Engineer: The target is protein N-terminal glutamine amidohydrolase from sand flies (Phlebotominae): MTQDFILFPKIGECSYVSCYCEENVWKLCEQVKKNNPGELPKCYSVFVSNAGRTVPLWRQKAGRGDDKVVIWDYHVFFMHCVGPNRCLVYDLDTTLPFPTYFHKYVTETFRSDLALRPEHH

The starting binder is a nanobody: QVQLVESGGGVVQAGGSLRLSCAASGSDYEIIASAWYRQAPGNVRRLVAAIRASGGATNYEDSVRGRFTISRDNAENTVSLQMNSLKPEDTAIYYCNVRVFETGTFYASRSWGQGTQVTVSS

In silico complex, binder last:
Amino acid sequence: MTQDFILFPKIGECSYVSCYCEENVWKLCEQVKKNNPGELPKCYSVFVSNAGRTVPLWRQKAGRGDDKVVIWDYHVFFMHCVGPNRCLVYDLDTTLPFPTYFHKYVTETFRSDLALRPEHH
Amino acid sequence: QVQLVESGGGVVQAGGSLRLSCAASGSDYEIIASAWYRQAPGNVRRLVAAIRASGGATNYEDSVRGRFTISRDNAENTVSLQMNSLKPEDTAIYYCNVRVFETGTFYASRSWGQGTQVTVSS
Repeated sequence: MTQDFILFPKIGECSYVSCYCEENVWKLCEQVKKNNPGELPKCYSVFVSNAGRTVPLWRQKAGRGDDKVVIWDYHVFFMHCVGPNRCLVYDLDTTLPFPTYFHKYVTETFRSDLALRPEHH
Repeated sequence: QVQLVESGGGVVQAGGSLRLSCAASGSDYEIIASAWYRQAPGNVRRLVAAIRASGGATNYEDSVRGRFTISRDNAENTVSLQMNSLKPEDTAIYYCNVRVFETGTFYASRSWGQGTQVTVSS
């Protein structure tokens, strides 16, 4: 089994503050441009929204209750697609591992009926 | 509803200092994070510094690290930005931002101040 390429192997090497997901994603993109520019075409900023601007998220560091829930007007996360149907999510606001495979991230974080809008870098 | 008022902007010579302050008012909210953004003419608004309400974790834009310090005072409901060793490229409108929970709910939102101009002359 070939190991997947890990763009950001240590969370502690990234300068982040939770609750500022768009800024965290922007900084991750800049690190790829600087350190691994050949990987940038495989990277996406994924925007999560709905018509009501009420996006419930589970497993959030800033979340409330046992399930660590927060409802935001939108959310954004960084995704690196290392192969067909093999995308790694790097989200600093989640209690999930850094990174987490896309399918697990989606299943644990929100309902499948939310709109996801990936943007290339 | 949270309302934000920035103060402390102005004109200063290069190498000087300014302290920005942002007072939050209103009721039925809990601040979970605060930040300062800036927008120079012809550019997009960018994060300068952020601080969490609990634990005090901070983050800074690389160009201001070591020169700017973000801090907060929970008793006064204020967040401040101490700006030292100012350069002309620090000239911008500075905006306060907070991330809040509505009291007793899971709903979170983002609120912005009106902005305060900082002009650094050479």

How does it sit?

Analyst: Numbered sequentially rather than by an antibody scheme, binder A33, A35, Y37, A50, N97 and R99 surround target Y20. CDR2 meets target S15 to V17, while CDR3 pairs backbone to backbone with target I71. Binder E30 forms a salt bridge with target R64, as binder R110 does with target E22 and D73. Structures and outcomes alike are computed, with each verdict resting on a predicted interface score rather than an experiment.

Engineer: What do N59K, G104S and R110N do?

Analyst: That mutant is inferior by the score, so the start remains the working design. Binder N59 normally hydrogen-bonds to target S15, and G104 only grazes target R64. No reliable pose emerges, but a neutral asparagine cannot replace the salt bridges of binder R110, which may contribute.

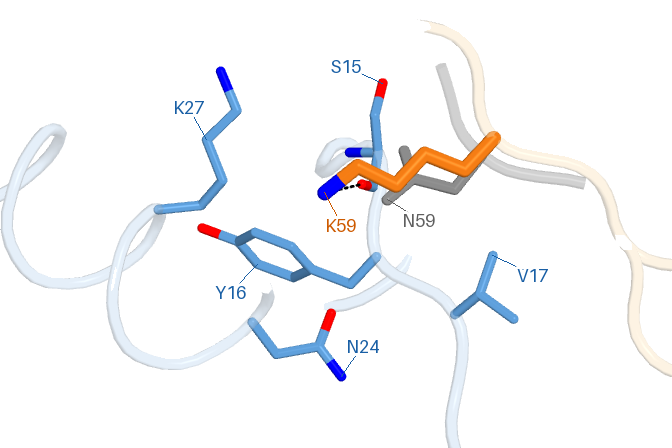
N59K near target S15, Y16 and V17, with the old side chain gray, the new one orange and target residues blue. In every panel, a dashed line is a polar contact in that particular model; only those that persist from model to model count as bonds in the text.

Engineer: And A33L, F101Q, A108M and R110W?

Analyst: By the score, this is far inferior. The original alanines lie against target Y20 and W72, and binder F101 against target A62, R64 and V70. Crowding and lost charge are plausible causes, though the new contacts are uncertain.

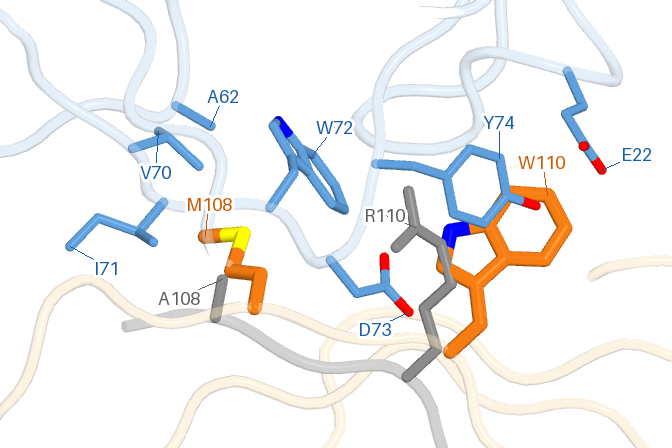
R110W and A108M near target E22, W72, D73 and Y74.

Engineer: What about N59M, F106L, Y107Q and A108L?

Analyst: It is superior by the score and becomes the working design. Binder M59 gives up hydrogen bonds to target S15, but lies along the same loop and reaches target K27. Binder L106 loses contact with target R64, Q107 trades target T54 for a hydrogen bond to the target's I71 backbone, and L108 adds target V70. The backbone pairing survives. Broader nonpolar contact may help, though no substitution is isolated.

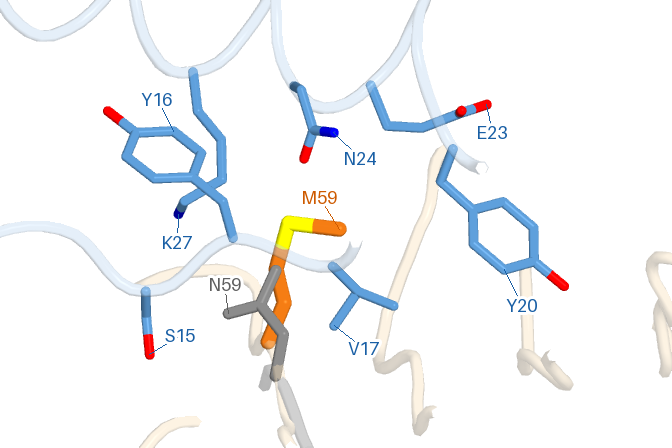
N59M near target S15, Y16, V17 and K27.

Engineer: How do A35M, R52N, M59Q and L106Y fare?

Analyst: They are far inferior by the score, and the mutant cannot be placed with confidence. Binder A35 sits directly against target Y20, so methionine may not fit, but the other substitutions also alter contacting residues.

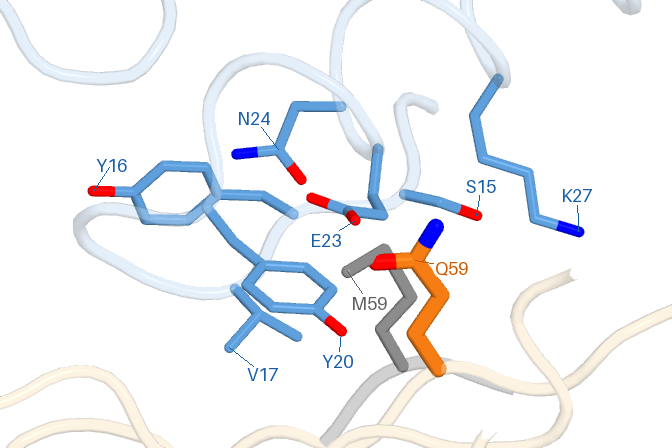
M59Q near target Y16, V17 and K27.

Engineer: What comes of R52G, S54T and G55N?

Analyst: The mutant is superior by the score, and all three carry forward. Binder R52 contacts target V17 and hydrogen-bonds to target S18, whereas glycine only brushes V17. Binder positions 54 and 55 make no lasting contact before or after. Binder N97 gains a backbone hydrogen bond to target Y20, so removing the long arginine perhaps lets the surfaces settle together.

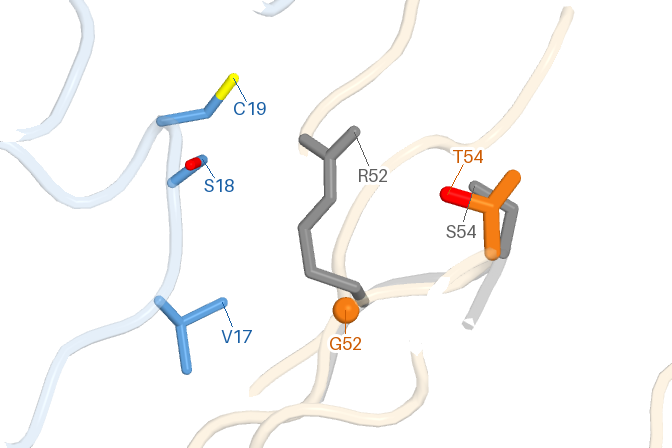
R52G and S54T with target V17, S18 and C19.

Engineer: And E30D, A53S, A57L and T105S?

Analyst: Superior by the score, this becomes the working design. Binder L57 rests on target Y16, which alanine hardly reaches, and covering that ring may be the benefit. Binder D30 keeps the salt bridge to target R64, while S53 and S105 have no steady contact. Elsewhere, binder M59 gains target E23, although binder D62 and R99 lose salt bridges to target K34 and D73.

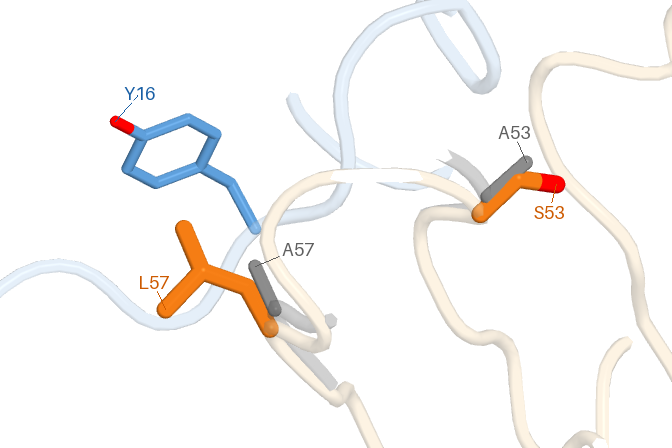
A57L and A53S with target Y16.

Engineer: What about G52M, R99I, Q107Y and R110N?

Analyst: That combination is far inferior by the score and yields no dependable pose. Binder R99 hydrogen-bonds to the backbone of target C19, and binder R110 pairs with target D73. Isoleucine's side chain cannot donate that bond and asparagine lacks the charge, which may explain the drop.

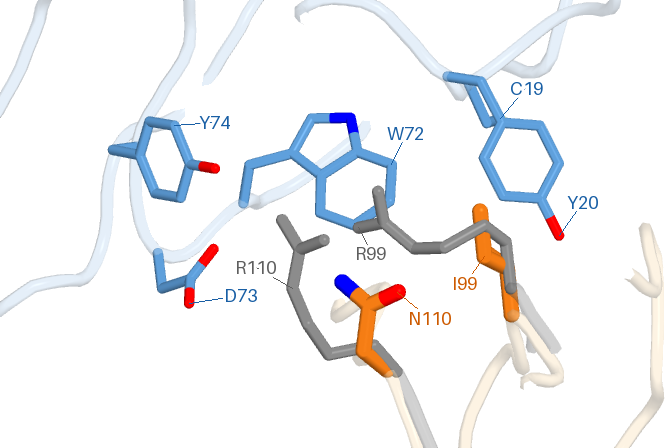
R99I and R110N near target C19, Y20, D73 and Y74.

Engineer: How about S34Y, G52L, L57F and L108F?

Analyst: The result is far inferior by the score. Every side chain grows, including those bordering target Y20 and V17, and binder L108 already fits against target C19, V70 and W72. Overcrowding is a reasonable guess, with no trustworthy pose to confirm it.

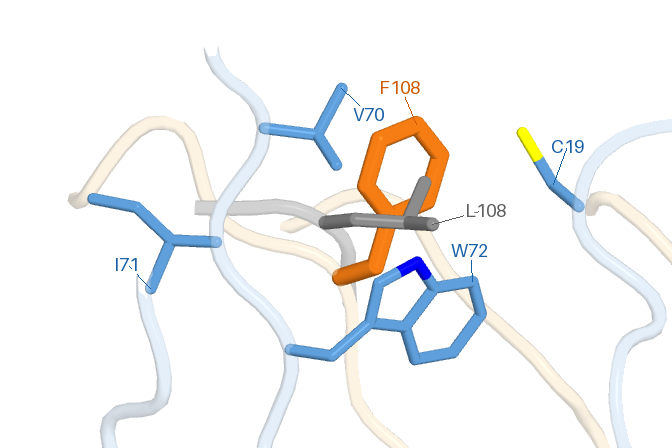
L108F near target C19, V70, I71 and W72.

Engineer: What do I51Q, L57Y, M59S and F101Y do?

Analyst: They leave it far inferior by the score. Binder S59 hydrogen-bonds to target K27 but loses methionine's broad contact, and binder Y57 only skims target Y16. Binder Y101 gains a hydrogen bond to the target's A62 backbone but loses target V70, while binder position 51 stays peripheral. The salt bridge from binder D62 to target K27 also goes. The new hydrogen bonds apparently cannot repay these losses.

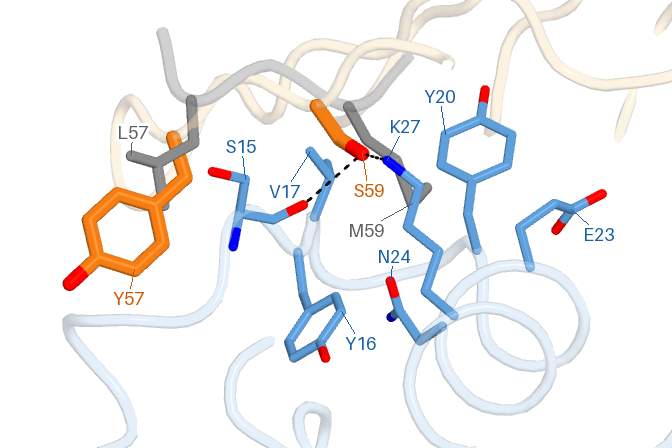
M59S and L57Y near target Y16, V17, E23 and K27.

Engineer: And S34D, M59I, N97R and L108K?

Analyst: This mutant is far inferior by the score, and its placement is unresolved. It removes the asparagine that hydrogen-bonds to target Y20, and puts charges near that ring and the target's nonpolar V70 and W72. Burying them is probably costly.

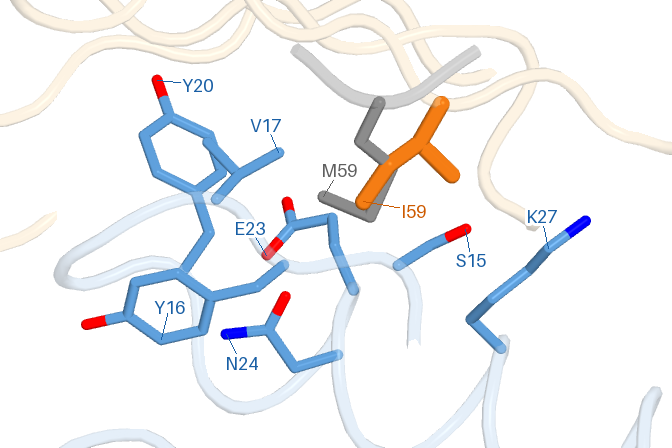
M59I near target Y16, V17, E23 and K27.

Engineer: What about I51L, M59S, L106F and Q107Y?

Analyst: By the score, it is inferior. Binder S59 touches target Y16 and hydrogen-bonds to target K27, but loses V17 and E23 there. Binder L51 and F106 keep similar contacts, while Y107 shifts a hydrogen bond from the backbone of target I71 to that of target R53. Binder R99 regains its salt bridge, but D62 loses its own to target K27. Thinner coverage around binder position 59 may be responsible.

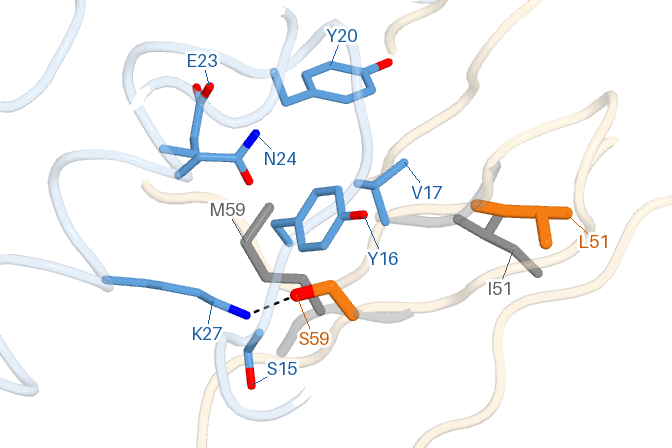
M59S and I51L with target Y16, V17, E23 and K27.

Engineer: How do A35G, L57F, M59D and F101L fare?

Analyst: They are far inferior by the score. Binder D59 forms a salt bridge with target K27, but binder D62 loses one to that lysine. Binder F57 still meets target Y16. Binder G35 keeps only its backbone bond to target Y20, and binder L101 loses target A62 and V70, suggesting that lost nonpolar contact matters.

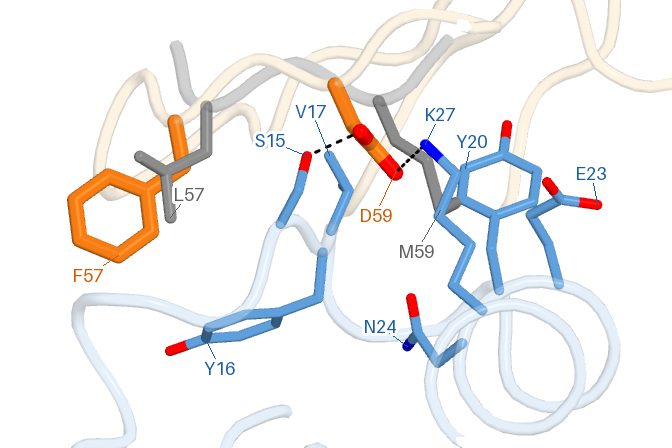
M59D and L57F near target S15, Y16 and K27.

Engineer: What comes of A33L, I51F, R99N and F101Y?

Analyst: The mutant is far inferior by the score, with no credible pose. Binder A33 and R99 both flank target Y20, so enlarging one and shortening the other could distort its pocket.

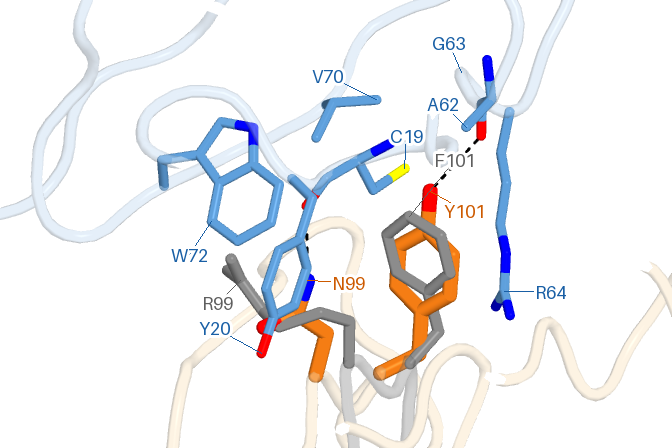
R99N and F101Y near target C19, Y20, R64 and V70.

Engineer: And D30N, I51S, N97F and L106Y?

Analyst: These are far inferior by the score. The new contacts are unknown, but the binder loses the charge that pairs with target R64 and a side chain that hydrogen-bonds to target Y20. Either could matter.

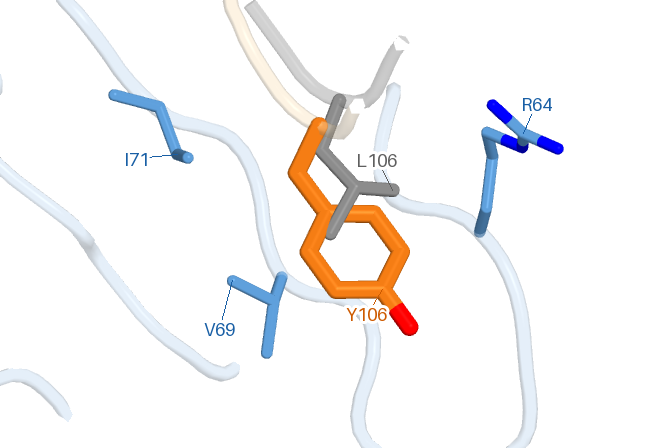
L106Y near target R64, V69 and I71.

Engineer: What about Y29F, I32A and S109Y?

Analyst: It is about level by the score, so the working design stays. Binder positions 29 and 109 have no stable contact either way. Binder A32 largely gives up target C19, and Q107 loses its hydrogen bond to target I71, while binder L106 gains target V69. These changes may be minor or may offset one another.

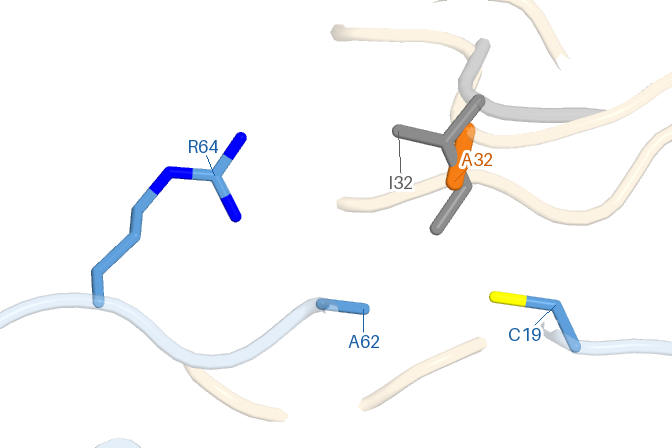
I32A near target C19, A62 and R64.

Engineer: How about S34V, M59W, N97V and F101Q?

Analyst: That set is far inferior by the score and has no settled pose. Valine cannot reproduce the side-chain hydrogen bond to target Y20, glutamine removes the ring beside target V70, and tryptophan may be too bulky between target Y16 and K27. Their effects cannot be separated.

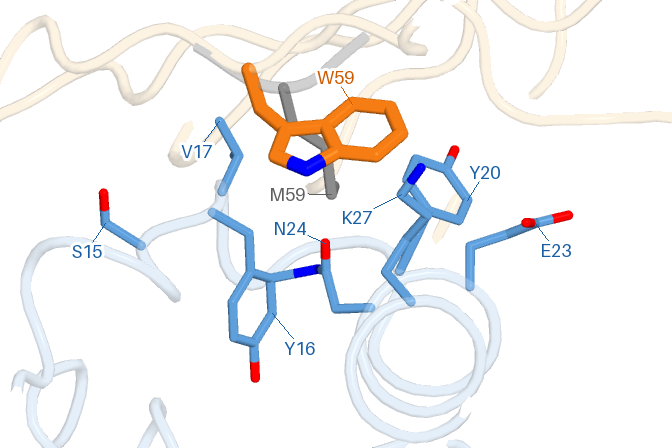
M59W near target Y16, V17, E23 and K27.

Engineer: What do T58I, F101D and R110H do?

Analyst: By the score, they are far inferior, and the arrangement is uncertain. Binder T58 is marginal to the interface, so likelier causes are an aspartate facing target A62 and V70, or a shorter, mostly neutral histidine opposite target D73.

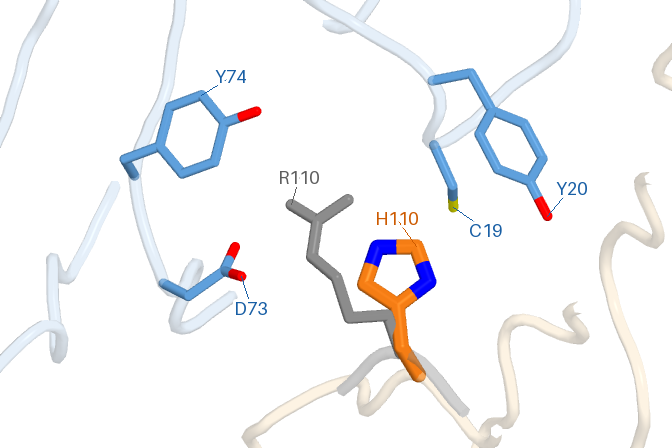
R110H near target D73 and Y74.

Engineer: Which design is best overall?

Analyst: The one combining N59M, F106L, Y107Q and A108L with R52G, S54T and G55N, then E30D, A53S, A57L and T105S. It is far superior to the start by the score, with a confidently predicted interface: QVQLVESGGGVVQAGGSLRLSCAASGSDYDIIASAWYRQAPGNVRRLVAAIGSTNGLTMYEDSVRGRFTISRDNAENTVSLQMNSLKPEDTAIYYCNVRVFETGSLQLSRSWGQGTQVTVSS

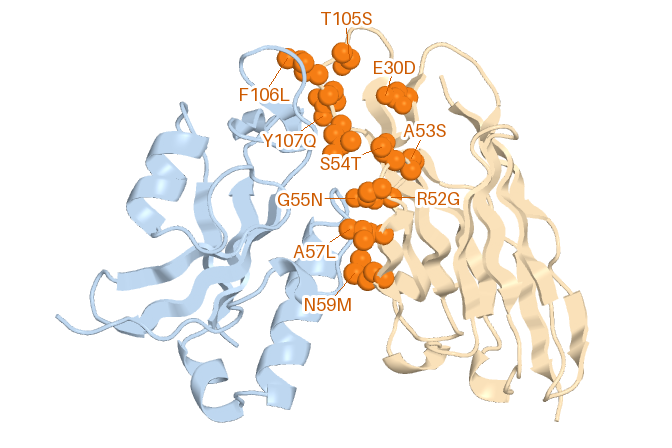
The final complex, with the target pale blue, the binder pale orange and side chains that differ from the start as orange spheres.

Engineer: What does this target want from a binder?

Analyst: The predictions favor a pocket for target Y20 built from the binder's small A33, A35 and A50, aromatic Y37, and hydrogen-bonding N97 and R99. Beside it, they favor glycine at binder position 52, with nonpolar L57 and M59 over target Y16. Binder L106 and L108 pair with the backbone of target I71, while binder F101 and L108 cover target V70. Around these, binder D30, D62 and R110 complement the charges of target R64, K27 and D73.

Because the substitutions come in groups, each positional preference is an inference. Together, the predictions favor keeping bulk and new charges out of the pocket for target Y20, retaining the binder's arginines at 99 and 110, and avoiding polar replacements at its positions 59 and 101.